# Designing a minibinder against Endonuclease V

The target is Endonuclease V, a DNA repair enzyme, from Nitrososphaerota.

Target sequence, possibly a single domain: MNIKLEQMPSKIEFQTIKLQKELSKKVISKNFLPKKIKTVCGVDVSYKENFAFCTAIIMNTSNLNIQETVRFSQKVSHPYIPGLFMLRESEPILNVLKKVKTDFDILLIDGHGKLHPRLCGIACYIGILANKPTIGVAKKILCGTVKADSKVEYNGKILGFELKNNKKKIYVSVGHKINLKSAIIIVKQLILEGKWYPEPLRLADSDSKIFKNDFCKVKNQKSNNTTHTKLGKYTKATDSISKV

The site spans the target's N-terminal strand, the helix after it and several nearby loops.

Starting binder, 94 residues: RRYRLTLVFRHRGRFFRLTAEEPSDDDDDFLDDPDARARLLEIFLDEIAAFFRRNPDLSNIEVLSLSLAAIDDDDDDPEPYYFPVSEDIIRRLQ

Backbone model:
């Protein structure tokens, strides 16, 4: 067994932990929702080299039609720190959300909310900064223990819920302005038969990967620069990403 | 596959990261299995406790986090699992 001890040379990890502890106090675990949830936004980020490729998908909850697709790319501006990835991922997510024109009721984030060692996962961070009801949906458990009733307990508190579909597991937790029960119900409603992942996040993940690949082909041929023309087209309220 | 335990602690106003790594021939994701996580933690804690016994100048640490990650060849940045920092764990590291 190889053991390595190092003094941490950067204050960024400590400052981020302190920020997470401070922001955790601002998380609202109560419903601030309209009586009927009509629209939902899913967001995901893909990375290649020094670039982040972010996609937001806005969907109608009743028919799951896409109302808007927004793409945003930027150069990665934060160093990667293990266990603190929210600094790197949050900036492109917040920037793509600023370009969304369609109002939405709920934000879904790939990552944990309150089911986090400091009760402030990326879904909490984004939810506070965007001032939106937000749900964290993660693919791997970060902390806590799954109980027999699928509730996830951490430090004596129920902070999440495990959903199993088609031998796959996801973890639902509060991001902001929603309670856990409502978050679970909404996520279940967004998973199609035969699927295991909510549609807004599934489509955002798929499109962010296509966006990454399309951008790299264009960059290799010429400097097309993700022109404002392409970005403007994708920021309009369209229901089509069908080329994917 | 390799497993990495990470202990972040404070000692005399300074911040430290202690990492311990152990290779495994198992392709299973032990981080999804609570019993496997607990077994790995016990193995790592025994070695880390021995490290602190060999380094008595590192007494009276404040444990900030304790986490376990699976390191694959394809993933430079695995998401870890975080253990609660119990009094029993703190006592073992004193």

Every structure and binding outcome here comes from computation, not experiment. Each round edits the incumbent, the best design so far. Target residues are marked "target"; all others are the binder's.

## The paired strand and neighboring loops

Problem 1. Does R14L+F15Q+F16Y gain or lose predicted affinity relative to the start?

Solution. It loses heavily. These second-strand positions originally touch target L5, Q7, M8 and F14. The variant cannot be placed reliably, so contacts cannot identify the cause.

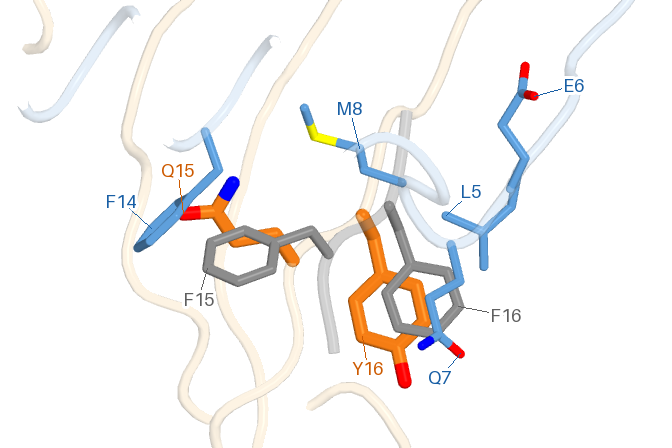
F15Q+F16Y near target L5, Q7, M8 and F14, with old side chains gray, new ones orange and target residues blue. Dashes in these pictures mark polar contacts in a single prediction; the description keeps to bonds found in a majority of the models.

Problem 2. Suppose someone swaps in F15I. Is that a predicted binding upgrade?

Solution. No, a downgrade. Both residues lie against target M8 and F14 and share a backbone hydrogen bond with the former. Isoleucine's branching near the backbone may fit less comfortably.

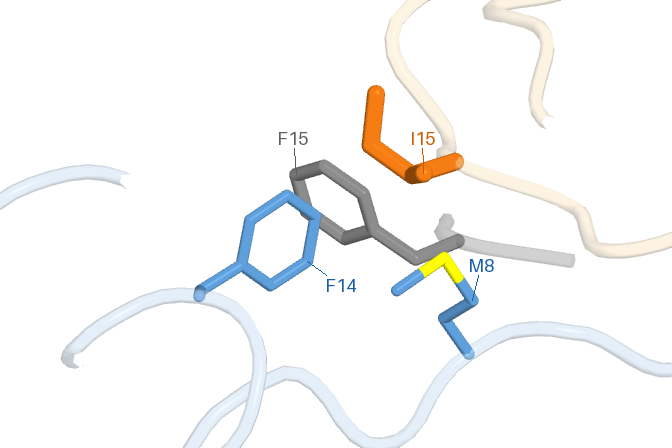
F15I beside target M8 and F14.

Problem 3. Describe the predicted binding consequence of R10E+F16Y+D77R+Y81F.

Solution. Improvement. All four edits carry forward. F81 still covers target I141, L142 and C143, though removing the hydroxyl costs a hydrogen bond to target G144. Y16 keeps its predecessor's partners, position 10 has no steady contact either way, and R77 stays on target Y80, near positively charged target R88. Phenylalanine may suit its hydrophobic surroundings, but no edit is isolated.

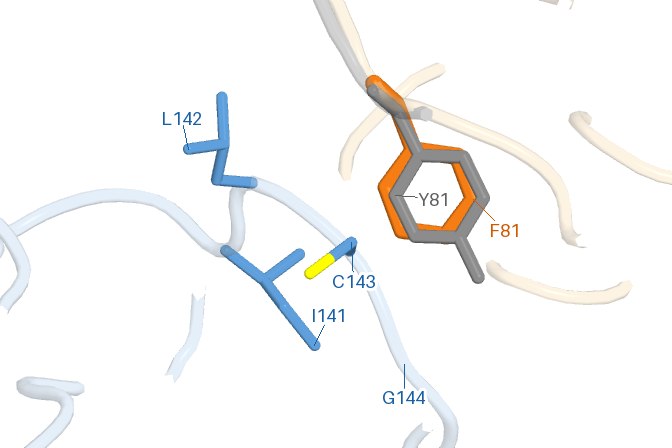
Y81F beside target I141, L142, C143 and G144.

Problem 4. Does F15Q+P80T+Y82F gain or lose modelled affinity against the incumbent?

Solution. It gains, becoming the incumbent. F82 retains target P117 and L142 and adds target P82 and G83; T80 also reaches target P82. Q15 preserves the old contacts. Salt bridges appear between D32 and target K140, and between R77 and target E89. Broader loop contact may explain the gain.

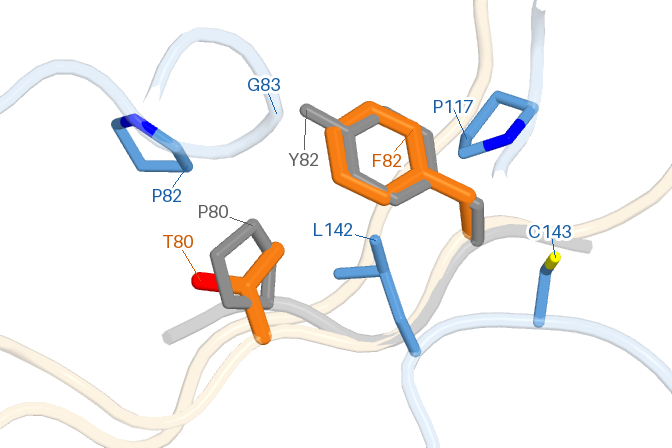
Y82F+P80T near target P82, G83, P117 and L142.

Problem 5. Would Q15L+R17A+L18W be an upgrade for predicted binding?

Solution. No, a large downgrade. A17 loses arginine's salt bridges to target E6 and E13. L15 and W18 keep the old partners, but F51 leaves target I3. Crowding by tryptophan is one possible contributor.

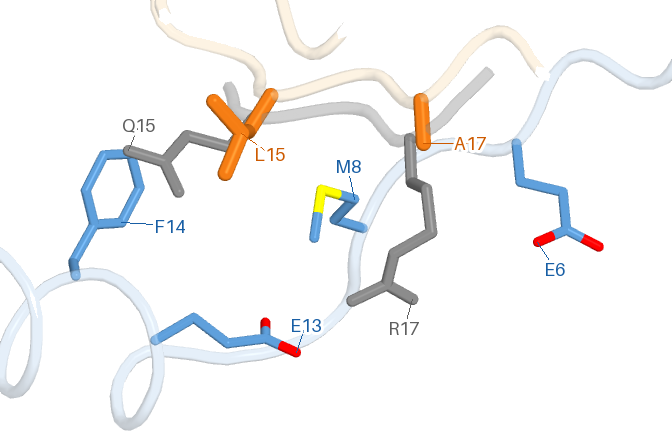
R17A+Q15L near target E6, M8, E13 and F14.

## Around the target's helix and N-terminus

Problem 6. What is the expected binding consequence of L31T?

Solution. Negligible. The incumbent stays. Leucine in this binder loop has no steady partner, and threonine only grazes target K140 and I141.

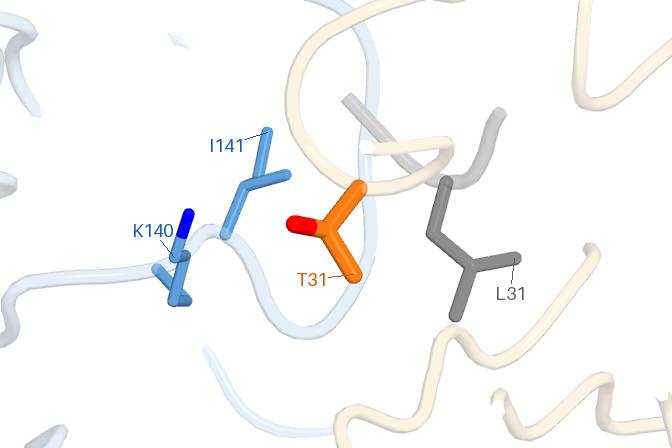
L31T near target K140 and I141.

Problem 7. Does V8L gain or lose predicted affinity?

Solution. It gains and is kept. This first-strand position trades target M8 for target F14, which L64 now touches too. Leucine's extra reach probably suits that aromatic ring on the helix.

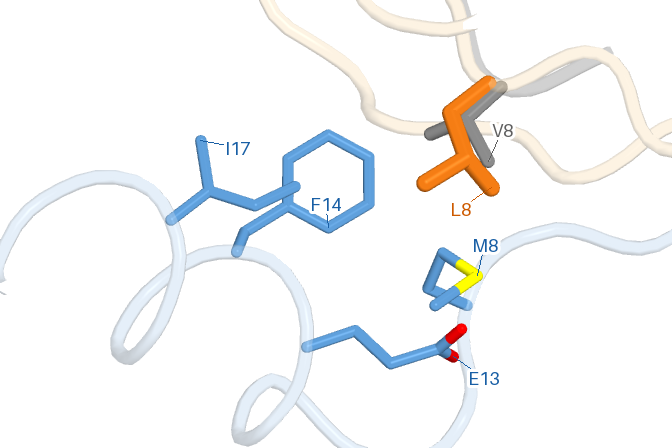
V8L near target M8, E13, F14 and I17.

Problem 8. Suppose F9I+A20F+D29Y goes in. Is modelled binding upgraded?

Solution. No, downgraded. F20 adds target I3 to its contact with target M1, but L18 loses target I3. Positions 9 and 51 leave target L5, and Y29 forfeits a salt bridge to target K140. The added bulk may displace neighboring side chains.

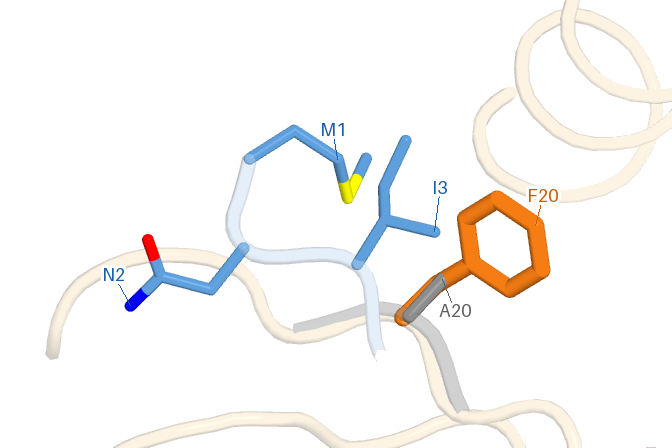
A20F beside target M1, N2 and I3.

## Charged loops and the binder's helix

Problem 9. Sum up the predicted binding effect of R77E+F81Y+P84E.

Solution. Essentially none, so the incumbent stays. Y81 and E84 gain hydrogen bonds to the backbones of target G144 and N155, respectively. E77 replaces attraction to target E89 with a like-charge approach. These effects may cancel.

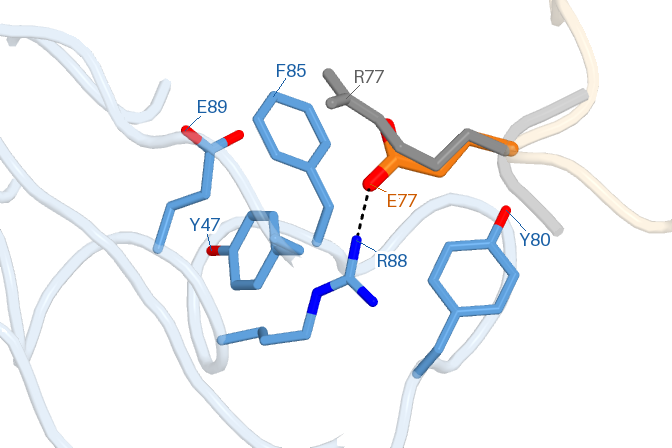
R77E near target Y80, F85, R88 and E89.

Problem 10. Does E47P+F51E+F83Q gain or lose computed affinity?

Solution. Neither, and it is not kept. P47 still meets target M1, E51 holds target I3 but loses target L5, and position 83 still skims target Y154. Proline in a helix and charge against a hydrophobic patch are usually costly; the contacts do not explain this tolerance.

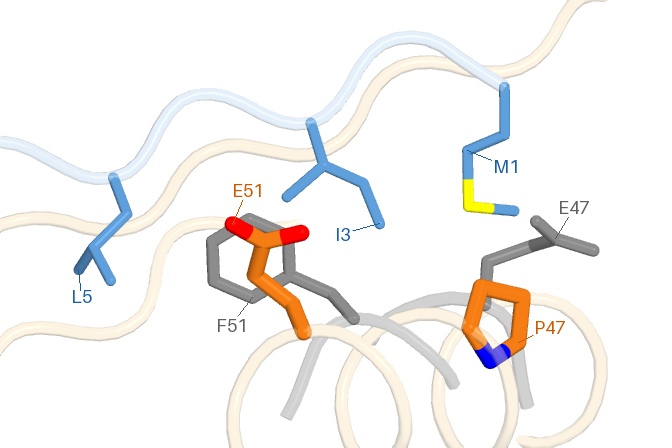
F51E+E47P near target M1, I3 and L5.

## Side chains along the sheet

Problem 11. Would R17Q+E22R+L31V+L64I upgrade predicted binding?

Solution. No, more of a wash; the incumbent stands. Q17 loses both salt bridges but keeps its backbone bond to target E6. R22 loses a hydrogen bond to target M1, while V31 and I64 preserve the old contacts. The bridges from R17 thus appear dispensable here.

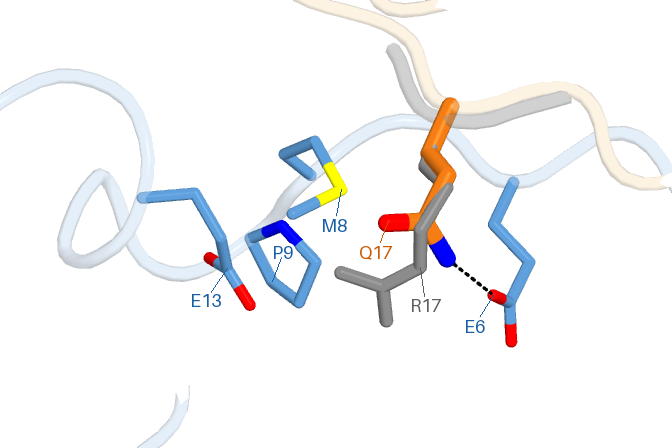
R17Q near target E6, M8 and E13.

Problem 12. Briefly describe the modelled binding consequence of L8V+R17W+A20M+F51W.

Solution. Steep decline. V8 gives up target F14, and W17 replaces salt bridges with packing against target E13. M20 adds target I3 and W51 retains its partners, but E21 loses its backbone bond to target N2. Bulkier residues may pry that end of the strand pair apart.

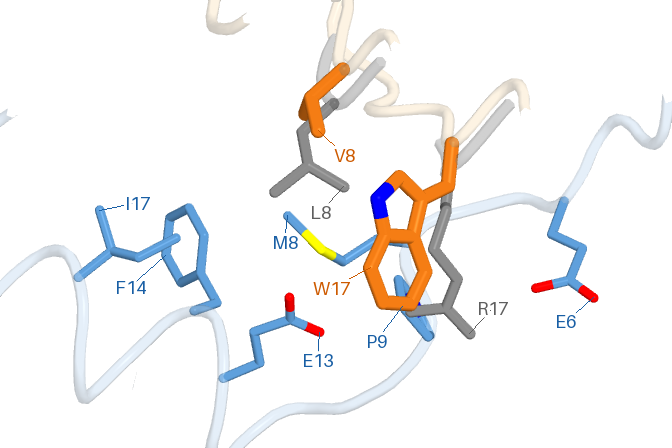
R17W+L8V near target E6, M8, E13 and F14.

## The loop before the fourth strand, and the sheet's margins

Problem 13. Does R37Y+D76E+R77K gain or lose expected affinity?

Solution. It loses. K77 preserves arginine's contacts, but E76 trades a salt bridge with target R88 for a backbone hydrogen bond to target Y80, which P78 leaves. Y37 loses faint contacts with target I141 and G144. The loop may sit less well, though the cause is unresolved.

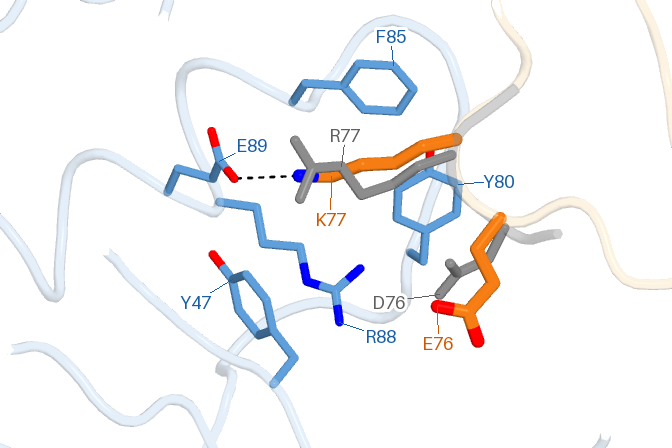
R77K+D76E near target Y80, F85, R88 and E89.

Problem 14. Suppose someone introduces Y16F+R77E+T80P. Is that a predicted upgrade?

Solution. No, a downgrade. E77 bridges to target R88 instead of target E89 and leaves target F85, while D76 loses its own bridge. P80 brushes only target L142, F82 loses target G83, and F16 keeps the old contacts. Reduced loop packing is a plausible cause.

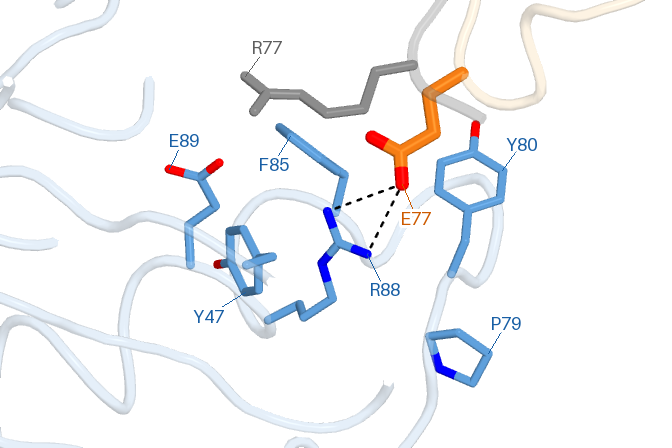
R77E among target Y80, F85, R88 and E89.

Problem 15. Give a verdict on the computed binding effect of F9M+E22T+E79R.

Solution. Negligible. Nothing carries forward. M9 and T22 loosen contact with target L5 and M1, respectively. R79 turns a salt bridge with target K140 into a like-charge encounter, perhaps offset by a new hydrogen bond to the backbone of target I141.

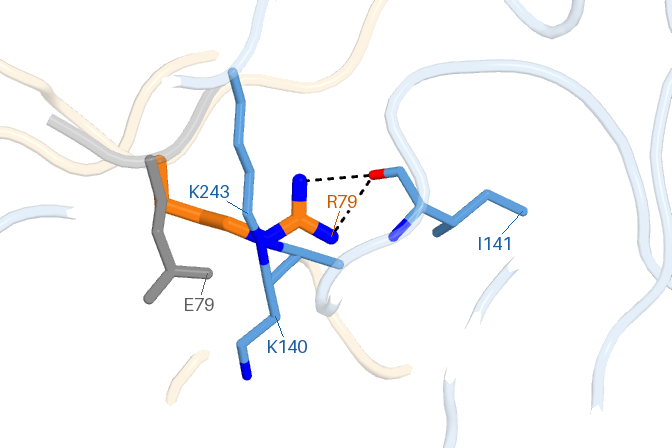
E79R near target K140 and I141.

Problem 16. Does R14K+E22G+L64A gain or lose predicted affinity?

Solution. It gains and is kept. K14 still grazes target Q7, G22 largely releases target M1, and A64 remains against target F14. Q15 gains target K11 and L31 gains target K140, although D32 and D76 lose salt bridges. Smaller side chains may let the binder settle differently, but the contacts offer no clear explanation.

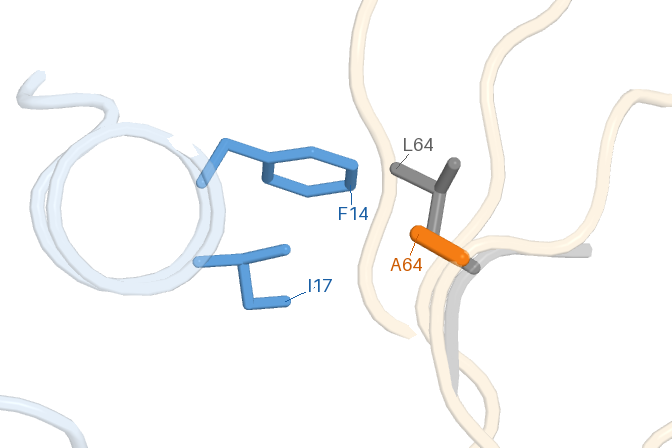
L64A beside target F14 and I17.

## The whole interface

The best design comes from round 16 and also carries the edits of rounds 3, 4 and 7. Its predicted binding is far better than the start's, with a confidently modelled interface.

Final sequence: RRYRLTLLFEHRGKQYRLTAEGPSDDDDDFLDDPDARARLLEIFLDEIAAFFRRNPDLSNIEVASLSLAAIDDDDDRPETFFFPVSEDIIRRLQ

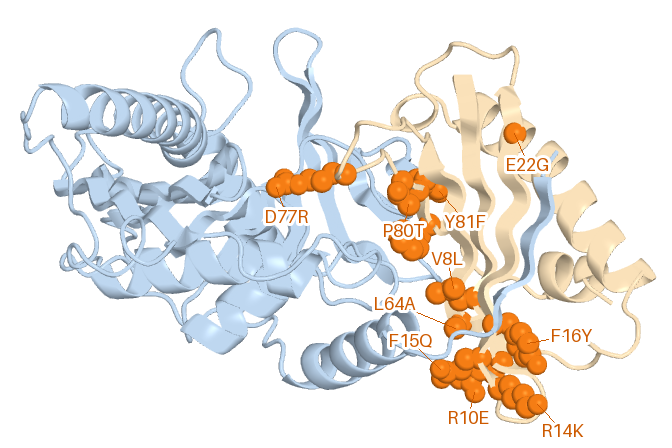
The final complex, with the target pale blue, the binder pale orange and side chains that differ from the start as orange spheres.

The predictions favor a binder strand whose backbone at positions 15, 17, 19 and 21 pairs with target M8, E6, K4 and N2. Around it, F9, Y16, L18, F44 and F51 cover target M1, I3 and L5. Leucine at 8, reaching target F14, is the only gain traced to a single edit. Glutamine at 15 and alanine at 64 fit beside that ring, and position 17 accepts arginine or glutamine.

At the loops, the models favor phenylalanines at 81 and 82 around target L142, with threonine at 80 and arginine at 77, although all arrive in combinations. Acidic D29 and E79 complement target K140.

The predictions argue against isoleucine at 15 and, less certainly because the edits are grouped, against tryptophan at 17, 18 or 51 and bulky replacements for A20.